The target is a thioesterase from a Rhodospirillaceae bacterium: MTEKEYPSRRNFSFFVDIPTRWMDSDVYGHVNNVEYYSYIDTAVNMHLVKKVMLNPNTASVFGVVAETGCKFFKEIQHPDIVEAGIRVMRIGNSSVTYQVALFRHSDGSLAALGHFVHVYVDRKTRRPKTVPDAFRGELNKLIT

The starting binder is a nanobody (VHH): EVQLVESGGGLVQAGGSLRLSCVASGITLGNGLNAWYRQPPGNERDWVATILRHVTVYADSVKGRFTVSRDNAKNTLYLQMNSLEPEDTATYYCWDFLHGIWGQGTLVTVSS

Structure prediction before any mutation:
């Protein structure tokens, strides 16, 4: 997108509040860029637990991370809360692509915008599996 | 060998408090994804709370009253339940995502 307006909070329908920790900081006093990826992962998995993994019988299949990346716009400093919003960009046969926005609670600004790809696998064999219908149903609600 | 064992359930009056424990053996909880679920009598198992790393999330029905925590030195997951209501009556189960295992459950009964 060449002349894009970055997404606002209203573009995301599920949020997780992630308090920063002092230990998240790099030597320059800002949250280390590697921690942004932990925030992205946390938001995706918290949605799945809250919305999809309510039935224990769905625990035989889970997502492994196939790809993740992040564009950084603003630094985050402890103490703050990262408001992580997720939406679904694509649901494939065995894969799901999310967009994850990290907002700073302190001033409401967008600090980072990332993508995150799960590939669904059988828990025991680790072979790829079709995204379960129950998962697909809830994930469709995140497509905006 | 590998198991999760819940304890701390019992009978309590409305407005009371209980702390549930879930001791893991054969695995390390660490920074993993662990959760509490509950099954009210005659109903399906409902999600209660999750901890992943240091981040916690709660079902709307328990937010502000329940706190999930983990003590890695004791390899134990906790659920502190305050301001208990009769609707909290259920068998409570702990869950480990990585290994896909459940505990046996501990019964909590909240009387009026």
């Amino acid at each position: 997108m060449t002349e894009k307006e970055y997404p606002s909070r209203r573009n995301f329908s599920f949020f997780v509040d992630i308090p920063t920790r002092w230990m998240d900081s790099d030597v320059y006093g800002h949250v280390n860029n590697v921690e942004y990826y932990s925030y992205i992962d946390t938001a995706v998995n918290m949605h799945l637990v809250k919305k999809v993994m309510l039935n224990p019988n769905t625990a035989s299949v889970f997502g492994v991370v196939a790809e993740t990346g992040c564009k950084f716009f603003k630094e985050i400093q402890h103490p703050d809360i990262v408001e992580a919003g997720i939406r679904v960009m694509r649901i494939g046969n065995s894969s799901v692509t999310y967009q994850v926005a990290l907002f700073r609670h302190s001033d409401g600004s967008l600090a980072a915008l990332g993508h995150f790809v799960h590939v669904y696998v059988d828990r025991k064999t680790r072979r790829p599996k079709t995204v379960p219908d129950a998962f697909r149903g809830e994930l469709n609600k995140l497509i905006t | 060998e590998v198991q999760l064992v819940e304890s701390g359930g019992g009978l309590v009056q409305a407005g009371g408090s209980l702390r549930l424990s879930c001791v893991a053996s054969g695995i390390t909880l660490g920074n993993g994804l662990n959760a509490w679920y509950r099954q009210p009598p005659g109903n399906e198992r409902d999600w209660v709370a999750t901890i992943l790393r240091h981040v916690t999330v709660y079902a709307d029905s328990v937010k502000g009253r329940f706190t999930v925590s983990r003590d890695n030195a004791k390899n134990t997951l906790y659920l502190q339940m305050n301001s208990l209501e009769p609707e909290d009556t259920a068998t409570y189960y702990c869950w480990d995502f990585l290994h896909g295992i459940w505990g046996q459950g501990t019964l909590v009964t909240v009387s009026s």

The site centers on a helical stretch of the target, running from polar Ser38, Asp41 and Thr42 to nonpolar Met46 and Val49. Target Ile18 on a strand and Arg21, Met53, Leu54 and Arg123 in loops extend this surface. The nanobody meets it with framework residues and its binding loops, CDR1, CDR2 and CDR3. Numbering is sequential along each chain and follows no antibody scheme.

Every structure and every change in binding described here is computed, not measured. Each candidate is made from the best design so far, called the parent, and is compared with it.

What happens with p.Arg53Gln, in the binder's CDR2?

Prediction: Computed binding goes down. Arginine forms a salt bridge with target Asp41, hydrogen-bonds to Thr42 and rests against Ser38. Neutral glutamine offers only a hydrogen bond to Ser38, so the loss of a positive partner for Asp41 is a plausible cause.

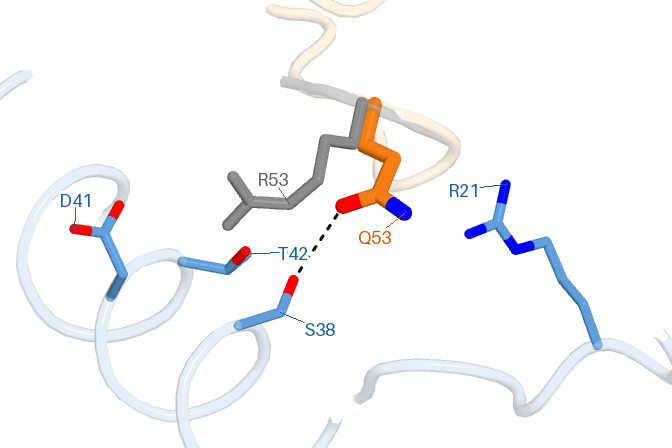
The p.Arg53Gln substitution, with the old side chain in gray, the new one in orange, and target Arg21, Ser38, Asp41 and Thr42 in blue. In every panel, a dashed line is a polar contact in that particular model; the discussion ignores those that don't recur across predictions.

How does p.Leu98Ile, in CDR3, compare with the parent?

Prediction: The two are about level, and the parent stays. Either residue hydrogen-bonds to target Arg123 through its backbone, which needs no particular side chain. Binder Tyr37 and Phe97 lose their contacts with target Met53, at no evident cost.

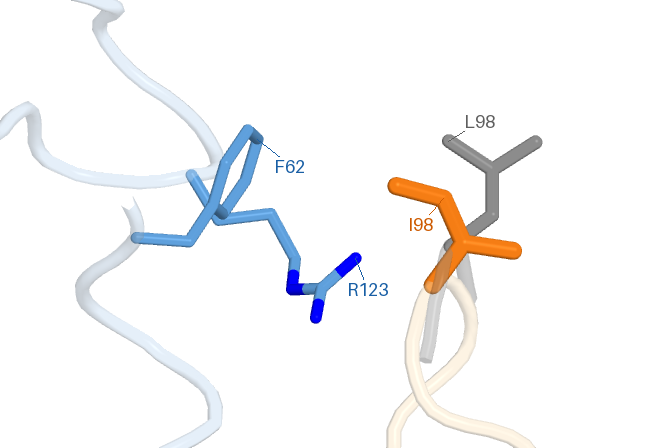
The p.Leu98Ile substitution with target Phe62 and Arg123.

What is the effect of p.His54Asn, in CDR2?

Prediction: The calculation disfavors it. Like histidine, asparagine hydrogen-bonds to the backbone of target Pro19 and lies against Arg21. Elsewhere, binder Trp47 loses touch with target Lys50, and binder Arg53 with target Ser38. The small amide may support the interface less well than the ring, though the local contacts do not show why.

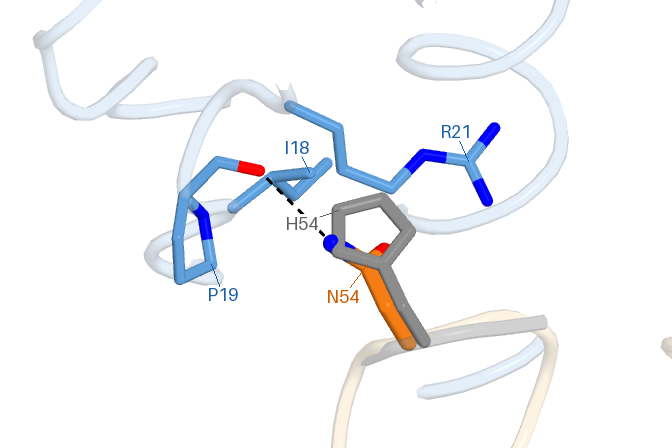
Target Ile18, Pro19 and Arg21 around p.His54Asn.

How does p.Val55Thr, the next position in CDR2, fare?

Prediction: It is inferior by the score. Threonine has nearly the shape of valine and still touches target Ile18, Thr42 and Met46, but its hydroxyl probably suits this largely nonpolar patch less well than a methyl. Binder His54 also loses its hydrogen bond to target Pro19, and binder Tyr37 its contact with target Leu54.

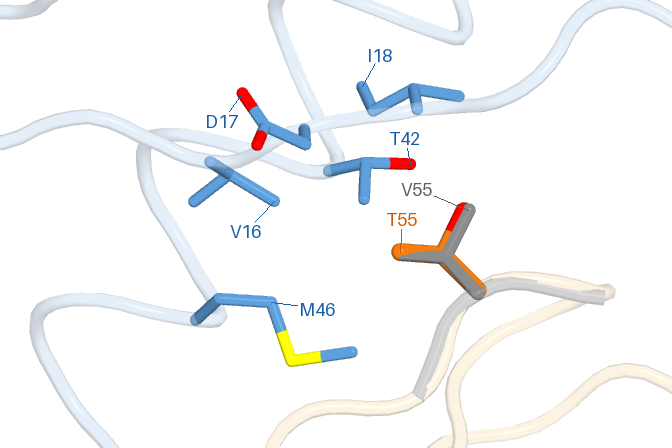
The p.Val55Thr substitution near target Ile18, Thr42 and Met46.

What follows from p.Arg53Lys, in CDR2?

Prediction: Computed binding is essentially unchanged, and arginine is kept. Lysine trades the salt bridge and other contacts of arginine for a hydrogen bond to target Ser38, just as glutamine does. Since only lysine is tolerated, positive charge near target Asp41 may matter more than the exact bonds.

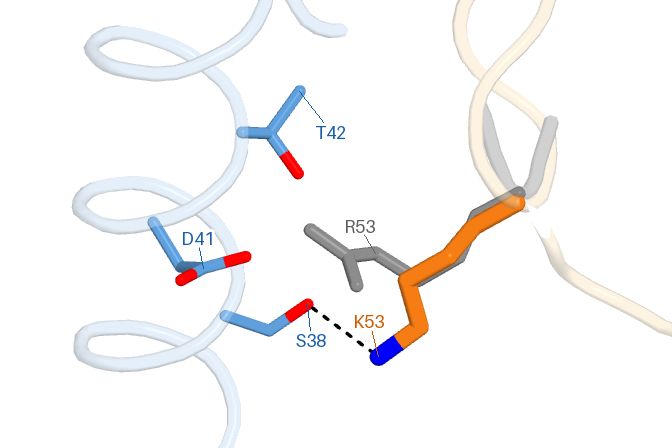
The p.Arg53Lys substitution with target Ser38, Asp41 and Thr42.

Does p.Tyr58His, at the end of CDR2, make a difference?

Prediction: The calculation has no real preference, so the parent stands. Tyrosine only grazes target Lys50, and histidine makes no lasting contact, as fits a peripheral position. Binder Arg53 loses its bonds to target Asp41 and Thr42, again suggesting that these are dispensable while the charge remains.

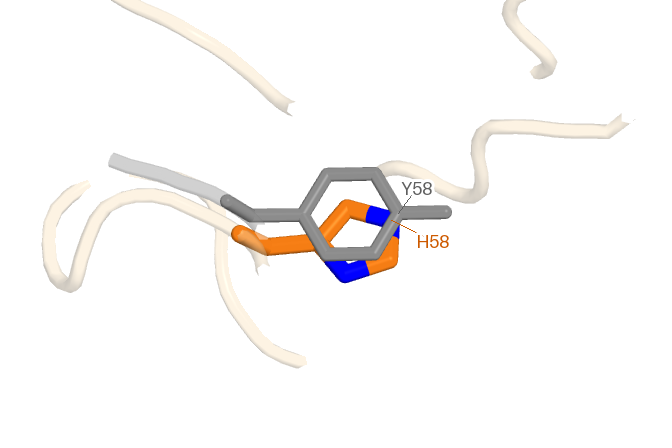
The p.Tyr58His substitution, with no target residue near enough to draw.

What does p.Leu98Val do in CDR3?

Prediction: It is about even by the score and is not adopted. The backbone hydrogen bond to target Arg123 survives the shorter side chain. Leucine, isoleucine and valine thus look interchangeable here.

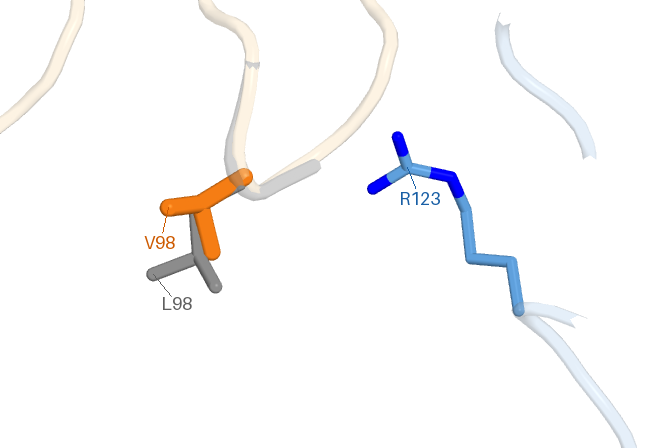
Target Arg123 beside p.Leu98Val.

How does the design respond to p.Trp95Val, in CDR3?

Prediction: Computed binding goes up, and this candidate becomes the parent. Tryptophan leans on target Met53, whereas valine has no persistent contact with the target. However, binder Leu33 now reaches target Asn45, and binder Phe97 exchanges target Phe62 for Val49. Removing the bulky ring may let these residues settle against the helix.

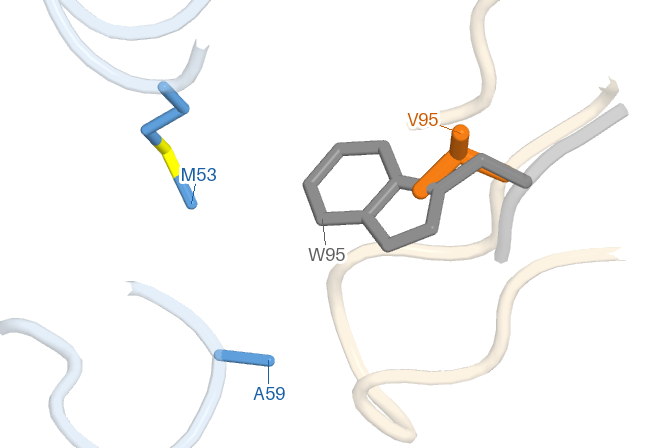
The p.Trp95Val substitution with target Met53 and Ala59.

With Val95 in the binder, what is the result of p.Leu98Lys?

Prediction: It is favored by the calculation, and Lys98 joins Val95 in the parent. The backbone hydrogen bond to target Arg123 is present before and after, so the contacts do not explain the gain. A charged side chain may suit a possibly exposed position better than a greasy one.

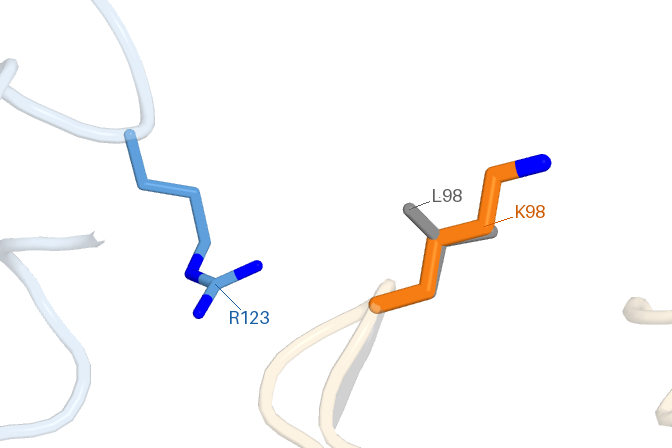
The p.Leu98Lys substitution next to target Arg123.

What comes of p.Leu52Phe, in CDR2?

Prediction: This candidate is inferior to the parent by the score. Leucine touches target Thr42, while phenylalanine also reaches Asp41 and Asn45. The added neighbors are polar, and the ring may crowd them or screen them from water without offering hydrogen bonds in return.

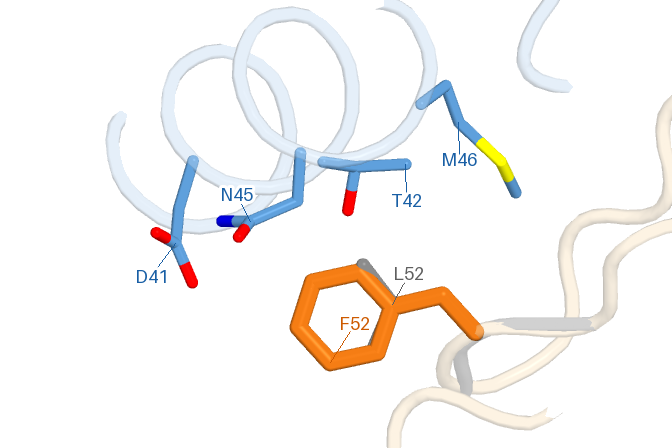
Target Asp41, Thr42, Asn45 and Met46 around p.Leu52Phe.

What if p.Val95Trp returns tryptophan to CDR3, with Lys98 now present?

Prediction: Computed binding falls, so Val95 stays. Tryptophan regains target Met53, and binder Trp47 and Leu52 add nonpolar contacts. But binder Leu33 leaves target Asn45, binder Phe97 leaves target Val49, and binder Tyr37 loses a hydrogen bond to the Val49 backbone. This supports the idea that bulk at position 95 hinders other residues' approach to the helix.

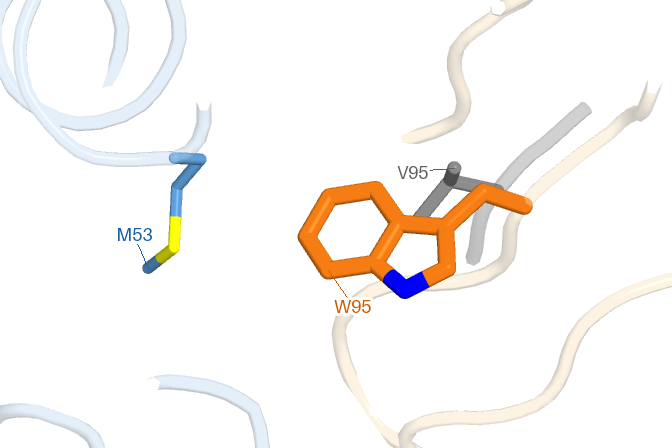
The p.Val95Trp substitution with target Met53.

How does p.Thr50Gly, at the start of CDR2, turn out?

Prediction: Computed binding holds about steady, and the parent is retained. Threonine sits against target Met46 and Val49, while glycine only brushes Met46. Binder Trp47 picks up contact with Val49, which may make up for the missing side chain.

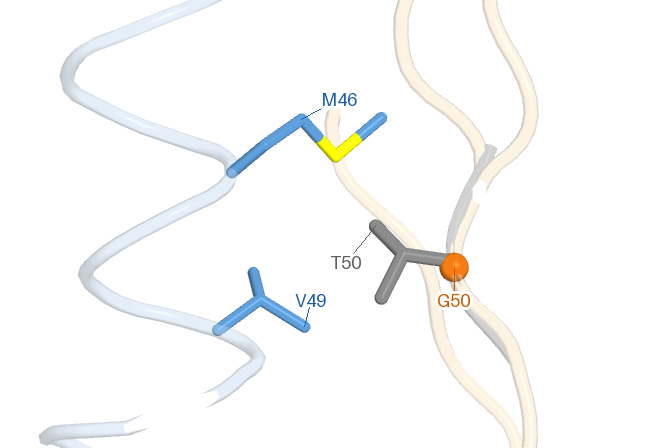
Target Met46 and Val49 beside p.Thr50Gly.

What does p.His54Asn do in the parent carrying Val95 and Lys98?

Prediction: The calculation strongly disfavors it. In this parent, histidine hydrogen-bonds to target Arg21 and the Pro19 backbone, besides lying against Arg21. Asparagine stays against Arg21 but makes neither bond, which may explain why the penalty is larger than before.

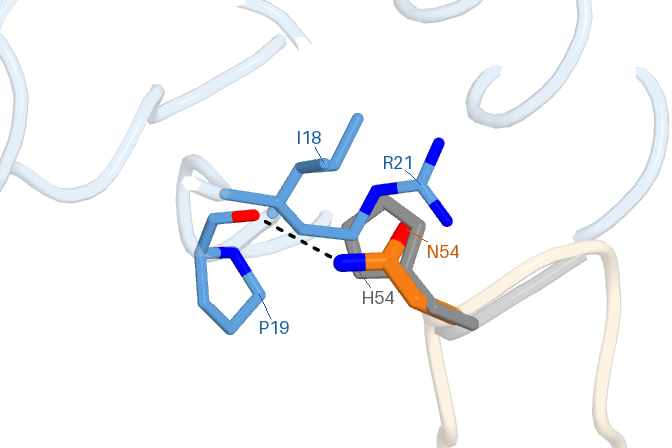
The p.His54Asn substitution with target Ile18, Pro19 and Arg21.

Where does p.Val55Ala, in CDR2, leave the design?

Prediction: Computed binding goes down sharply. Valine fits against target Ile18, Thr42 and Met46, and alanine keeps hold of none of them. It probably leaves a gap, which a new contact between binder Leu52 and target Met46 does not offset.

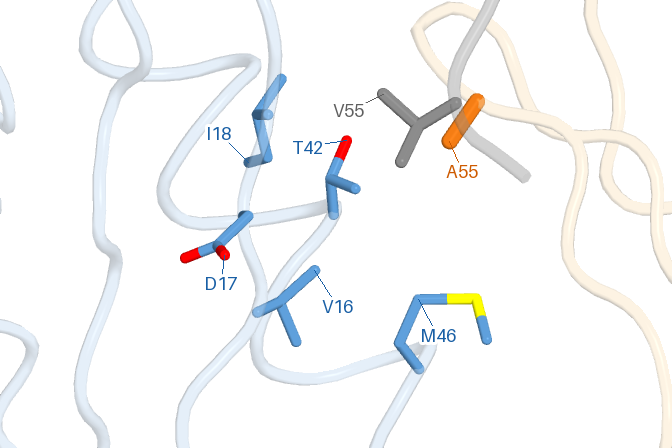
Target Ile18, Thr42 and Met46 around p.Val55Ala.

What is the outcome of p.Thr50Val, in CDR2?

Prediction: It is disfavored by the calculation. Valine touches target Met46 and Val49 just as threonine does. Binder Trp102 gains a hydrogen bond to target Asn57, but binder Tyr37 loses its bond to the target Val49 backbone, and binder Leu33 parts from target Asn45. Because glycine is tolerated, the missing hydroxyl is an unlikely cause; the added methyl may instead disturb the fit nearby.

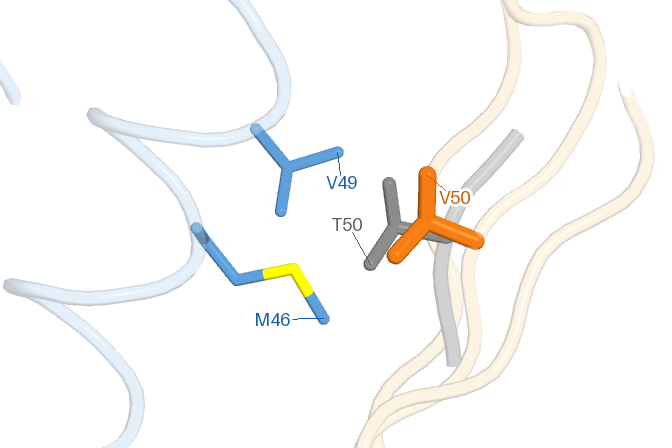
The p.Thr50Val substitution with target Met46 and Val49.

How does p.Val55Asn, in CDR2, compare?

Prediction: By the score, it is inferior. Asparagine keeps target Ile18 and Thr42, exchanges Met46 for Tyr39, and hydrogen-bonds to Ser38 and Thr42. The nanobody shifts on the target, and among other rearrangements binder His54 loses its bond to target Pro19. The new polar bonds apparently do not repay the loss of valine's nonpolar fit.

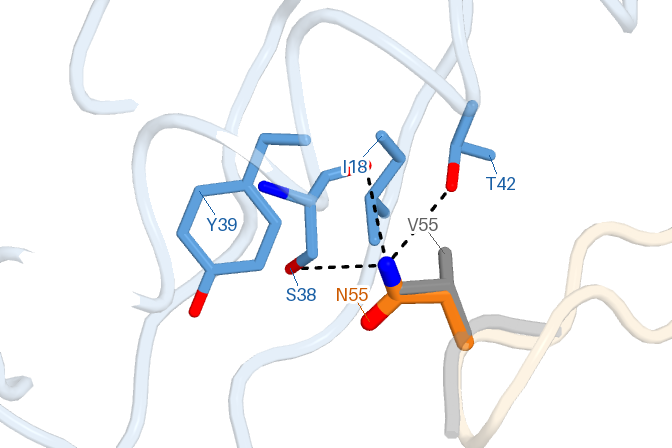
The p.Val55Asn substitution, with the old binder overlaid on the new pose, near target Ile18, Ser38, Tyr39 and Thr42.

What happens with p.Val57Phe, also in CDR2?

Prediction: Computed binding goes up, and the substitution is kept. Valine touches only target Met46, while phenylalanine spans Met46 and Thr42, and aromatic rings generally pair well with methionine. Binder Trp47 gains target Met46 and Val49, and binder Arg53 trades its packing against target Ser38 for a hydrogen bond to that residue's backbone. Better coverage of the helix seems to outweigh the lost contacts of binder Thr50 with target Val49 and binder His54 with target Pro19.

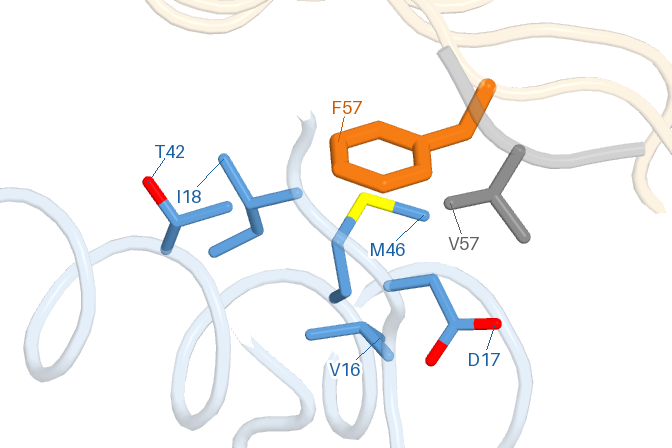
The p.Val57Phe substitution near target Ile18, Thr42 and Met46.

The best design overall carries p.Val57Phe, p.Trp95Val and p.Leu98Lys: EVQLVESGGGLVQAGGSLRLSCVASGITLGNGLNAWYRQPPGNERDWVATILRHVTFYADSVKGRFTVSRDNAKNTLYLQMNSLEPEDTATYYCVDFKHGIWGQGTLVTVSS

It is far superior to the starting nanobody by the score, and its interface is predicted with confidence.

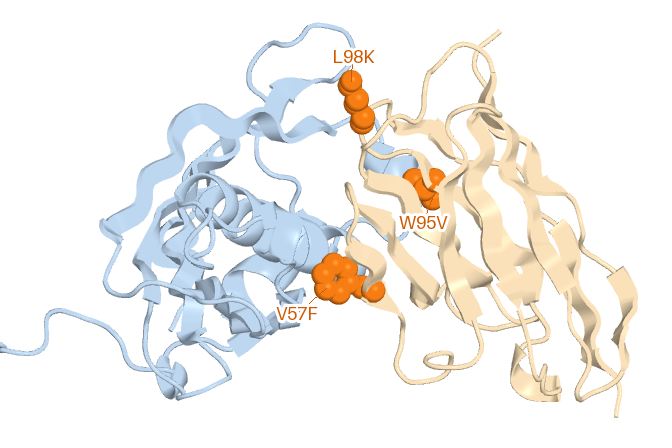
The final complex, with the target in pale blue, the binder in pale orange, and the side chains that differ from the start as orange spheres.

Against this target, the predictions favor nonpolar coverage of the helix with polar partners at its edge. In the binder's CDR2, that means a positive residue at 53 near target Asp41, histidine at 54 against target Arg21, valine at 55 beside target Ile18, and phenylalanine at 57 over target Thr42 and Met46. Binder Leu33, Tyr37, Trp47 and Phe97 surround target Val49 in the model, and binder Trp102 covers target Leu54 to Pro56, though these positions are untested. In CDR3, the predictions prefer compact valine at 95 and lysine at 98, whose backbone holds target Arg123.

The calculation advises against a smaller or polar residue at binder position 55, asparagine at 54, neutral glutamine at 53, valine at 50, and bulky rings at 52 or 95. Extra contacts alone do not raise computed binding: a larger side chain appears to help only where it matches the surface and leaves its neighbors room to fit.